The surface this minibinder covers on its target, a lipoprotein from Vibrio, is mostly helical. Charged and polar side chains mingle with methionines and aromatic rings, and a short C-terminal loop completes the site.

Target sequence: MKKIATIAVLALTTLFAATTQAAKPEDMSNSALLECANASNARAAVPEHRAMFRHYLMAERGYTFSQLSSAETEFKAQGMDETKMEQFYKTECKEAGEYLYNIGY

Starting design, 71 residues: MEEVIRRIKKIRRLFKEAKTEEELKEVGHLVIAALVLLEKIDDPNKEEVALEIHKILDEVRKEILEVIRNQ

This is the structural model for those sequences.
Amino acid sequence: MKKIATIAVLALTTLFAATTQAAKPEDMSNSALLECANASNARAAVPEHRAMFRHYLMAERGYTFSQLSSAETEFKAQGMDETKMEQFYKTECKEAGEYLYNIGY
Amino acid sequence: MEEVIRRIKKIRRLFKEAKTEEELKEVGHLVIAALVLLEKIDDPNKEEVALEIHKILDEVRKEILEVIRNQ
Repeated sequence: MKKIATIAVLALTTLFAATTQAAKPEDMSNSALLECANASNARAAVPEHRAMFRHYLMAERGYTFSQLSSAETEFKAQGMDETKMEQFYKTECKEAGEYLYNIGY
Repeated sequence: MEEVIRRIKKIRRLFKEAKTEEELKEVGHLVIAALVLLEKIDDPNKEEVALEIHKILDEVRKEILEVIRNQ
């Protein structure tokens, strides 16, 4: 009779994969929404997505114009280059922006 | 800025006429397009006009939700 020591792999991957793929705005943190609003300034981004993320933050998360402006200044201070900003937008923000557009936000 | 203001007036008329979810969504898309245009304008009244447009969009969104609720 063989006793095989099986490596116990934590089954956390399915939970993490679900959280990283389901980018509905209602499931996103304020921080993530702010990053998407600011990353939607990327040259290849859909211009309407920036306006929609900013409006969602004001309407649903209680942000003021002043708070949005401050967050944008802090985002730009991070110095993310255009290529990284475009990649972040495409992977993290574009689907959420399209969702908002499709429901009339 | 004159173009943005003309778009706001058109949006207000279309909002009054919109009855269906689809019509209201189209109004909302026109509001967003006006915001995109406004972002490109350098004008001392930019923030005040942007706040007005955001208020209209909030009203349009609330009406969409009301229409959905009454189905």

The binder's second helix lies against the target's Pro47, Glu48, Arg50, Ala51 and Met52, and also reaches Tyr101 through Ile103. Its third helix covers the target's His55, Met58 and Phe65, along with the tail from Ile103 to Tyr105. All structures and binding effects here are computed rather than measured, so they may be mistaken.

## Variant 1: p.Leu57Ala

Leu57, in the binder's third helix, rests against the target's His55 and Tyr105. Per the model, trimming it to alanine probably enhances recognition of the target, and the mutation is kept.

Ala57 touches only His55, while binder His29 gains a hydrogen bond to the side chain of target Tyr101. A smaller residue may let the helices settle more comfortably.

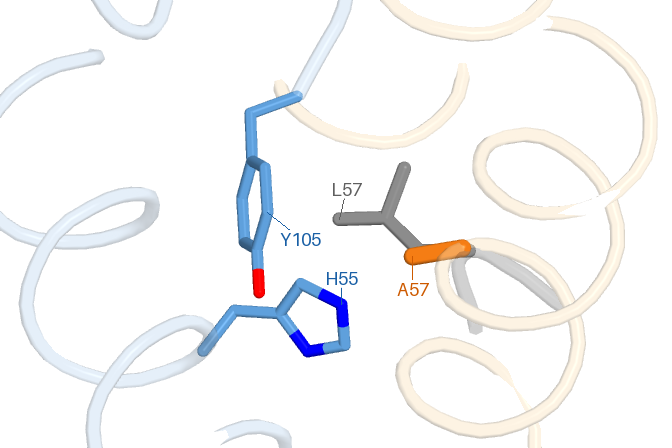
The p.Leu57Ala site, with the old side chain in gray, the new one in orange, and target His55 and Tyr105 in blue. The close-ups each come from a single predicted structure, whose polar contacts are dashed; the text goes by what most predictions agree on, which may be fewer bonds.

## Variant 2: p.Glu47Tyr

The binder's Glu47, also in the third helix, leans on target Phe65. By the model's reckoning, the tyrosine variant is a far weaker binder than the best design so far, so glutamate stays.

No reliable bound arrangement emerges. The bulky ring may not fit, but there are no contacts to confirm that.

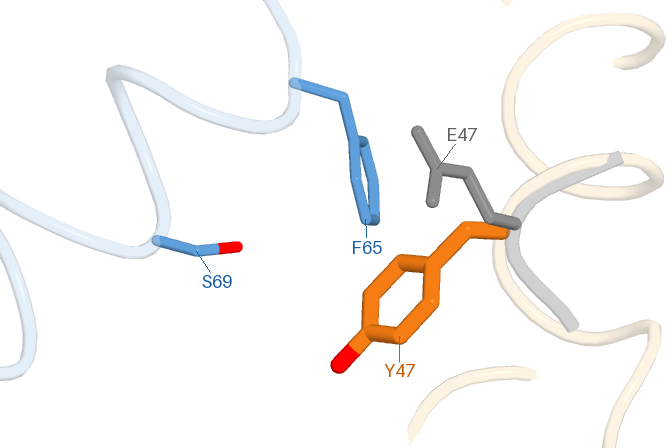
The p.Glu47Tyr variant laid onto the earlier pose, beside target Phe65 and Ser69.

## Variant 3: p.Glu39Asp

Glu39, in the binder's second helix, forms a salt bridge with target Arg50. If it were shortened to aspartate, the model predicts, binding would be greatly improved. This mutation is carried forward.

Asp39 keeps the salt bridge without otherwise pressing against the arginine. With one fewer methylene, it may pair the charges while giving up less flexibility.

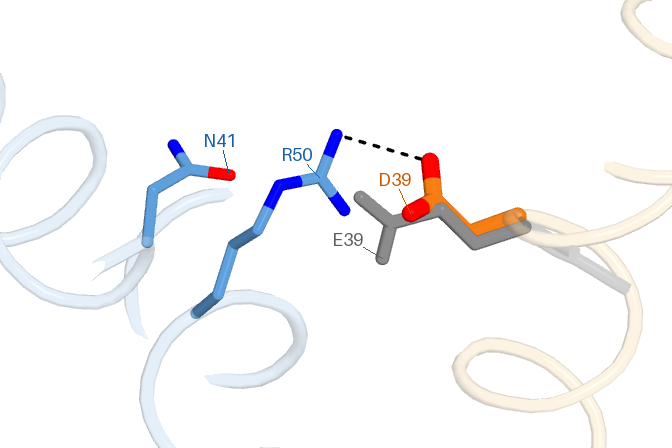
The p.Glu39Asp site with target Asn41 and Arg50.

## Variant 4: p.Gly28Met

The binder's Gly28, in the second helix, has no lasting contact with the target. The predicted effect of a methionine here is stronger binding, and it joins Ala57 and Asp39.

Met28 lies against target Gly104 and Tyr105, and binder Arg61 gains a hydrogen bond to the Gly104 backbone. Methionine plausibly fills empty space beside the tail, and it also suits a helix better than glycine.

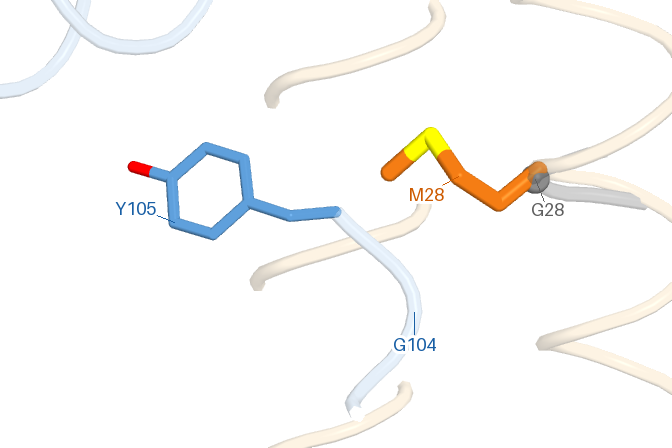
The p.Gly28Met site with target Gly104 and Tyr105.

## Variant 5: p.Ala57Leu

Binder Ala57 touches target His55. Restoring leucine may make the binder far less potent than the best design so far, the model predicts, so alanine stays.

Leu57 still meets His55, and binder Ile32 picks up target Tyr101. However, binder Lys25 loses its hold on target Asn102 and Ile103, and Met28 loses target Tyr105. The extra bulk seems to lever the binder away from the tail.

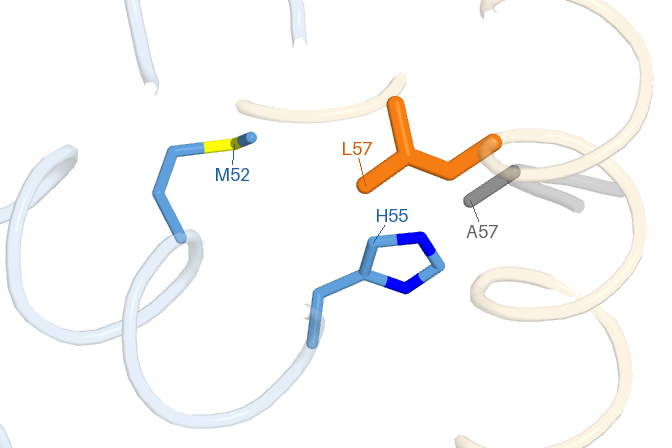
The p.Ala57Leu site with target Met52 and His55.

## Variant 6: p.Lys25Ile

Lys25, in the binder's second helix, hydrogen-bonds to the backbone of target Asn102 and lies along Ile103 and Gly104. Predicted affinity after the switch to isoleucine is sharply reduced, and the mutation is dropped.

The model cannot place this variant with confidence. Isoleucine's side chain is shorter and donates no hydrogen bond, which may cost the binder an anchor.

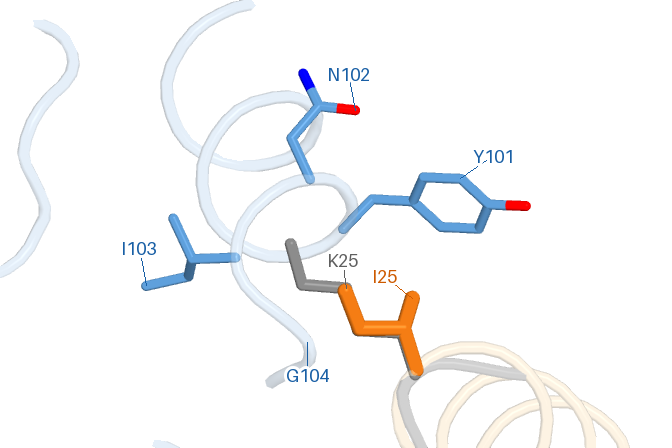
The p.Lys25Ile variant laid onto the earlier pose, beside target Tyr101 through Gly104.

## Variant 7: p.His29Tyr

One turn along, binder His29 nestles against target Tyr101 and hydrogen-bonds to both its backbone and side chain. Per the model, tyrosine probably impairs recognition severely, so histidine remains.

The bound position becomes uncertain. A longer ring with different polar atoms presumably cannot reproduce both bonds.

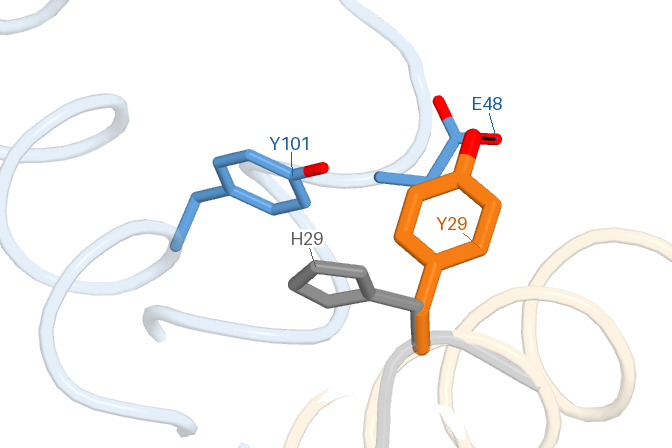
The p.His29Tyr site with target Glu48 and Tyr101.

## Variant 8: p.Ile64Val

Ile64, late in the binder's third helix, sits against target Gly104. By the model's reckoning, the valine variant binds more weakly than the best design so far, and it is set aside.

Val64 only grazes target Ile103 and Gly104, and binder Arg61 loses its bond to the Gly104 backbone. The contact apparently loosens with nothing to compensate.

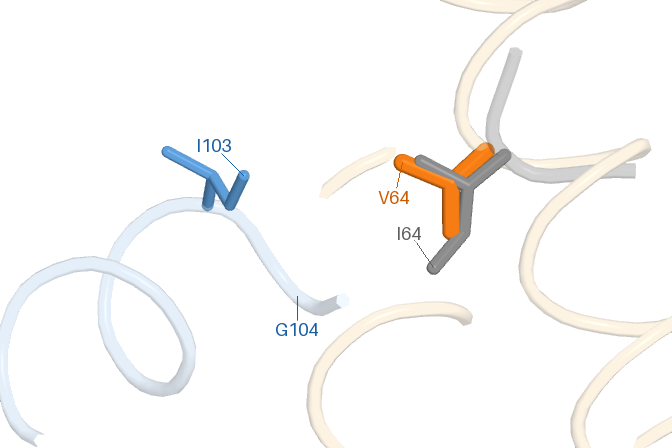
The p.Ile64Val site with target Ile103 and Gly104.

## Variant 9: p.Ile64Gly

Glycine removes the same binder side chain from beside target Gly104 altogether. If this mutation were made, binding would be expected to stay about the same. Isoleucine is retained.

Gly64 makes no steady contact, and binder Arg61 loses both its bonds to the target backbone. New contacts may offset this: binder Leu65 meets target Gly104, binder Arg69 hydrogen-bonds to the target's Ile103 backbone, and binder Glu47 bonds to target Ser66.

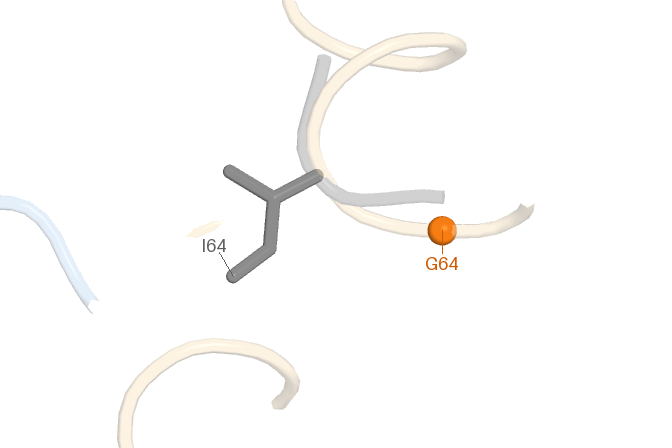
The p.Ile64Gly site, with the old binder laid onto the new pose and no target residue near enough to draw.

## Variant 10: p.Ala50Leu

Ala50, in the binder's third helix, touches target Phe65. The predicted effect of enlarging it to leucine is much weaker binding, so alanine is kept.

Leu50 still contacts the ring, but farther along the helix, Arg61 loses its bond to the target's Gly104 backbone. The larger side chain may nudge the helix out of position.

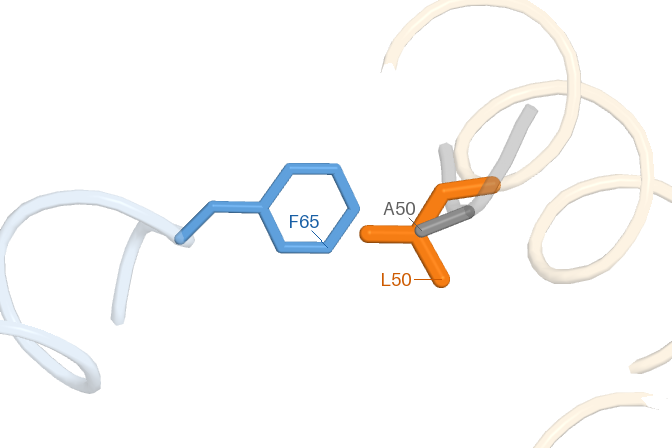
The p.Ala50Leu site with target Phe65.

## Variant 11: p.His29Ser

Here serine replaces binder His29, the ring doubly hydrogen-bonded to target Tyr101. The prediction is that this may leave the binder far less potent, and it is not adopted.

No dependable complex is found. Serine is polar but probably too short. Together with the tyrosine result, this suggests that histidine's particular shape matters.

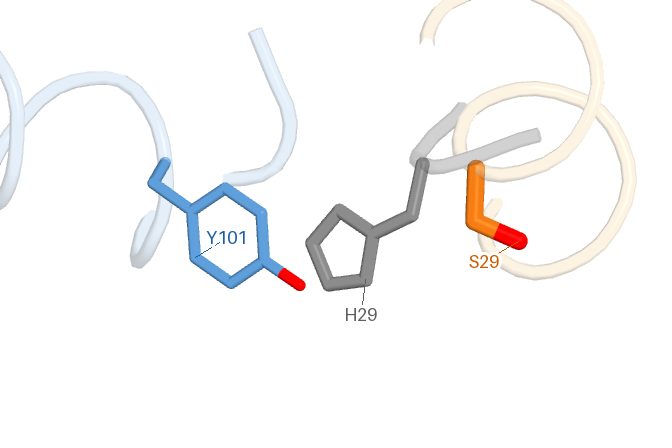
The p.His29Ser site with target Tyr101.

## Variant 12: p.Ala57Met

Binder Ala57, next to target His55, becomes a flexible methionine. Computed affinity after this mutation is greatly reduced, so alanine stays.

Met57 keeps the His55 contact, and binder Ile32 gains target Tyr101. Yet binder His29 loses its bond to that tyrosine's side chain, and Arg61 loses its bonds to target Ile103 and Gly104. Even flexible bulk seems to unsettle the interface.

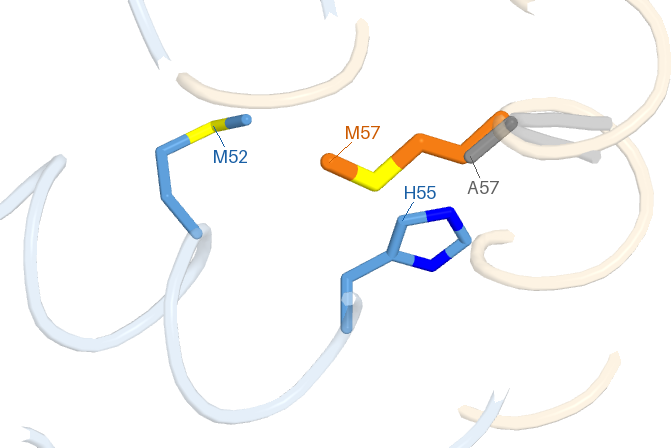
The p.Ala57Met site with target Met52 and His55.

## Variant 13: p.Ile64Leu

Binder Ile64, resting on target Gly104, is exchanged for its isomer. Per the model, leucine probably leaves recognition essentially intact, and the design keeps isoleucine.

Leu64 makes the same contact, presumably because it offers similar bulk and enough reach.

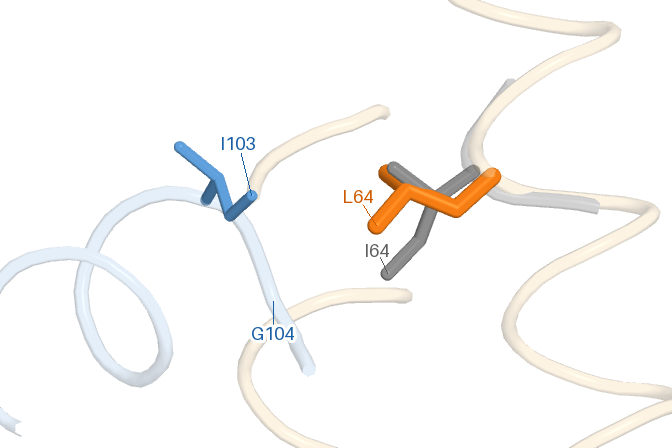
The p.Ile64Leu site with target Ile103 and Gly104.

## Variant 14: p.Asp39Glu

Binder Asp39, paired with target Arg50, reverts to glutamate. By the model's reckoning, this variant is a much weaker binder than the best design so far, so aspartate remains.

Glu39 keeps the salt bridge and again lies against the arginine. The contacts alone do not explain so large a drop, but both directions of the swap favor the shorter acid.

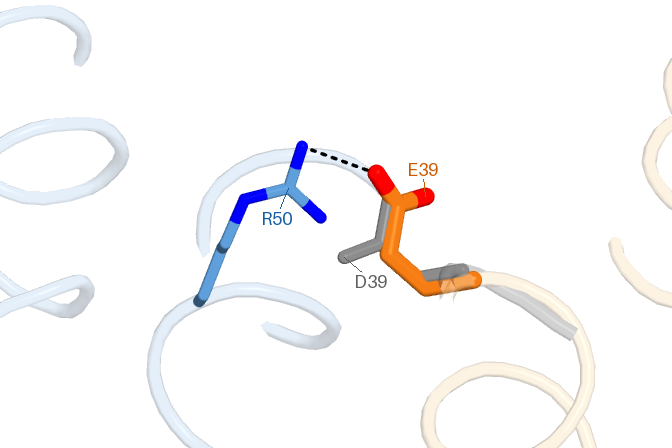
The p.Asp39Glu site with target Arg50.

## Variant 15: p.Lys25Val

Binder Lys25 bonds to the target's Asn102 backbone and touches Ile103 and Gly104. If it became valine, binding would be expected to suffer badly, so lysine is retained.

As with isoleucine, the model finds no convincing placement. A short, branched hydrocarbon likely replaces neither lysine's reach nor its amino group.

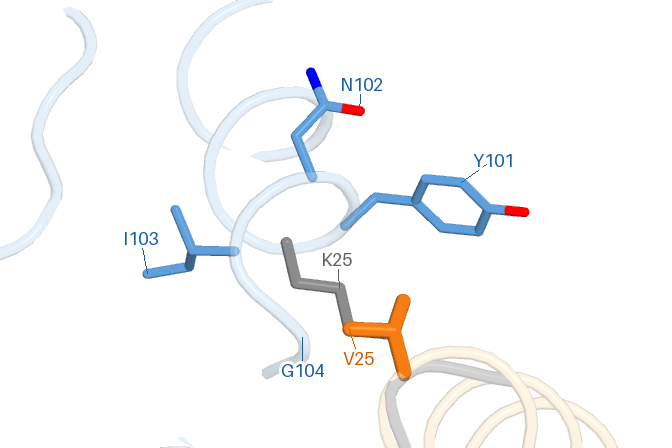
The p.Lys25Val variant laid onto the earlier pose, beside target Tyr101 through Gly104.

## Variant 16: p.Asp58Val

Asp58, in the binder's third helix, hydrogen-bonds to target His55. The predicted effect of valine is weaker binding, and the mutation is discarded.

Val58 merely brushes target His55 and Ala59, while binder Leu35 loses touch with target Ala51. Depriving the histidine of a polar partner is a plausible cause.

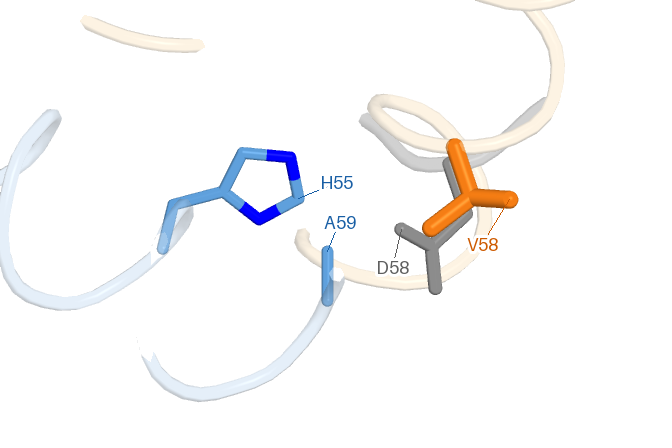
The p.Asp58Val site with target His55 and Ala59.

## Variant 17: p.Ala57Gln

Glutamine puts a polar side chain where binder Ala57 meets target His55. Modelled affinity afterward is steeply reduced, so alanine stays.

Gln57 touches His55 and adds a hydrogen bond to the target's Tyr105 backbone. Binder His54 gains contact with target Phe65, and binder Arg61 with His55, but His54 loses both its bond and its packing with His55. That disruption probably outweighs the gains.

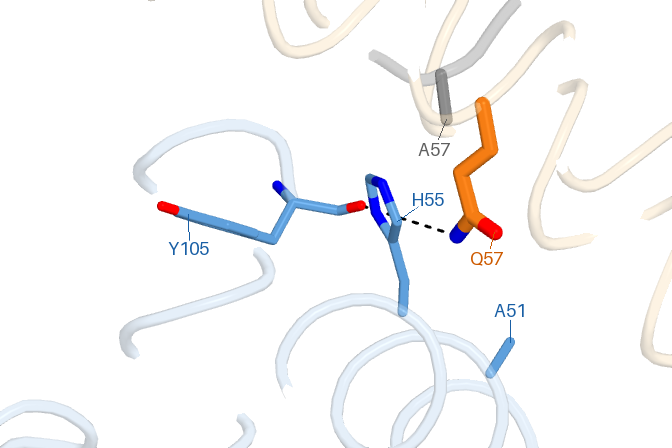
The p.Ala57Gln site with target Ala51, His55 and Tyr105.

## What this target wants

The best design overall is variant 4, which combines p.Leu57Ala, p.Glu39Asp and p.Gly28Met. It is predicted to bind far better than the starting design, with a confidently modelled interface.

Final sequence: MEEVIRRIKKIRRLFKEAKTEEELKEVMHLVIAALVLLDKIDDPNKEEVALEIHKIADEVRKEILEVIRNQ

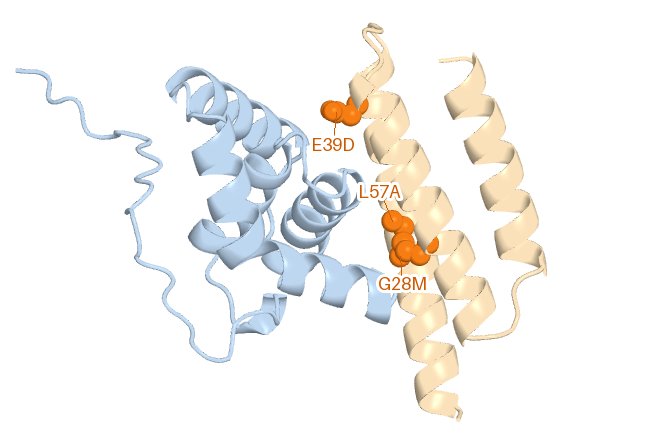
The final complex, with the target in pale blue, the binder in pale orange, and side chains that differ from the start as orange spheres.

The predictions favor a binder that holds the target's C-terminal stretch through hydrogen bonds from Lys25, His29 and Arg61, with Met28 adding hydrophobic contact. Nearby, binder position 64 accepts isoleucine or leucine. Valine fares worse, while glycine breaks even alongside rearranged contacts.

On the target's helical face, they favor a short acid at binder position 39 opposite Arg50, and a polar partner for His55 at position 58. The binder's Ile32, Leu35, Val36 and His54 also cover this face, although they, like Arg61, are not tested by mutation.

The predictions argue against tyrosine at binder position 47, against swapping hydrogen-bonding side chains for branched hydrocarbons, and against bulk at positions 50 and 57. At those two sites, alanine outperforms every larger residue tried.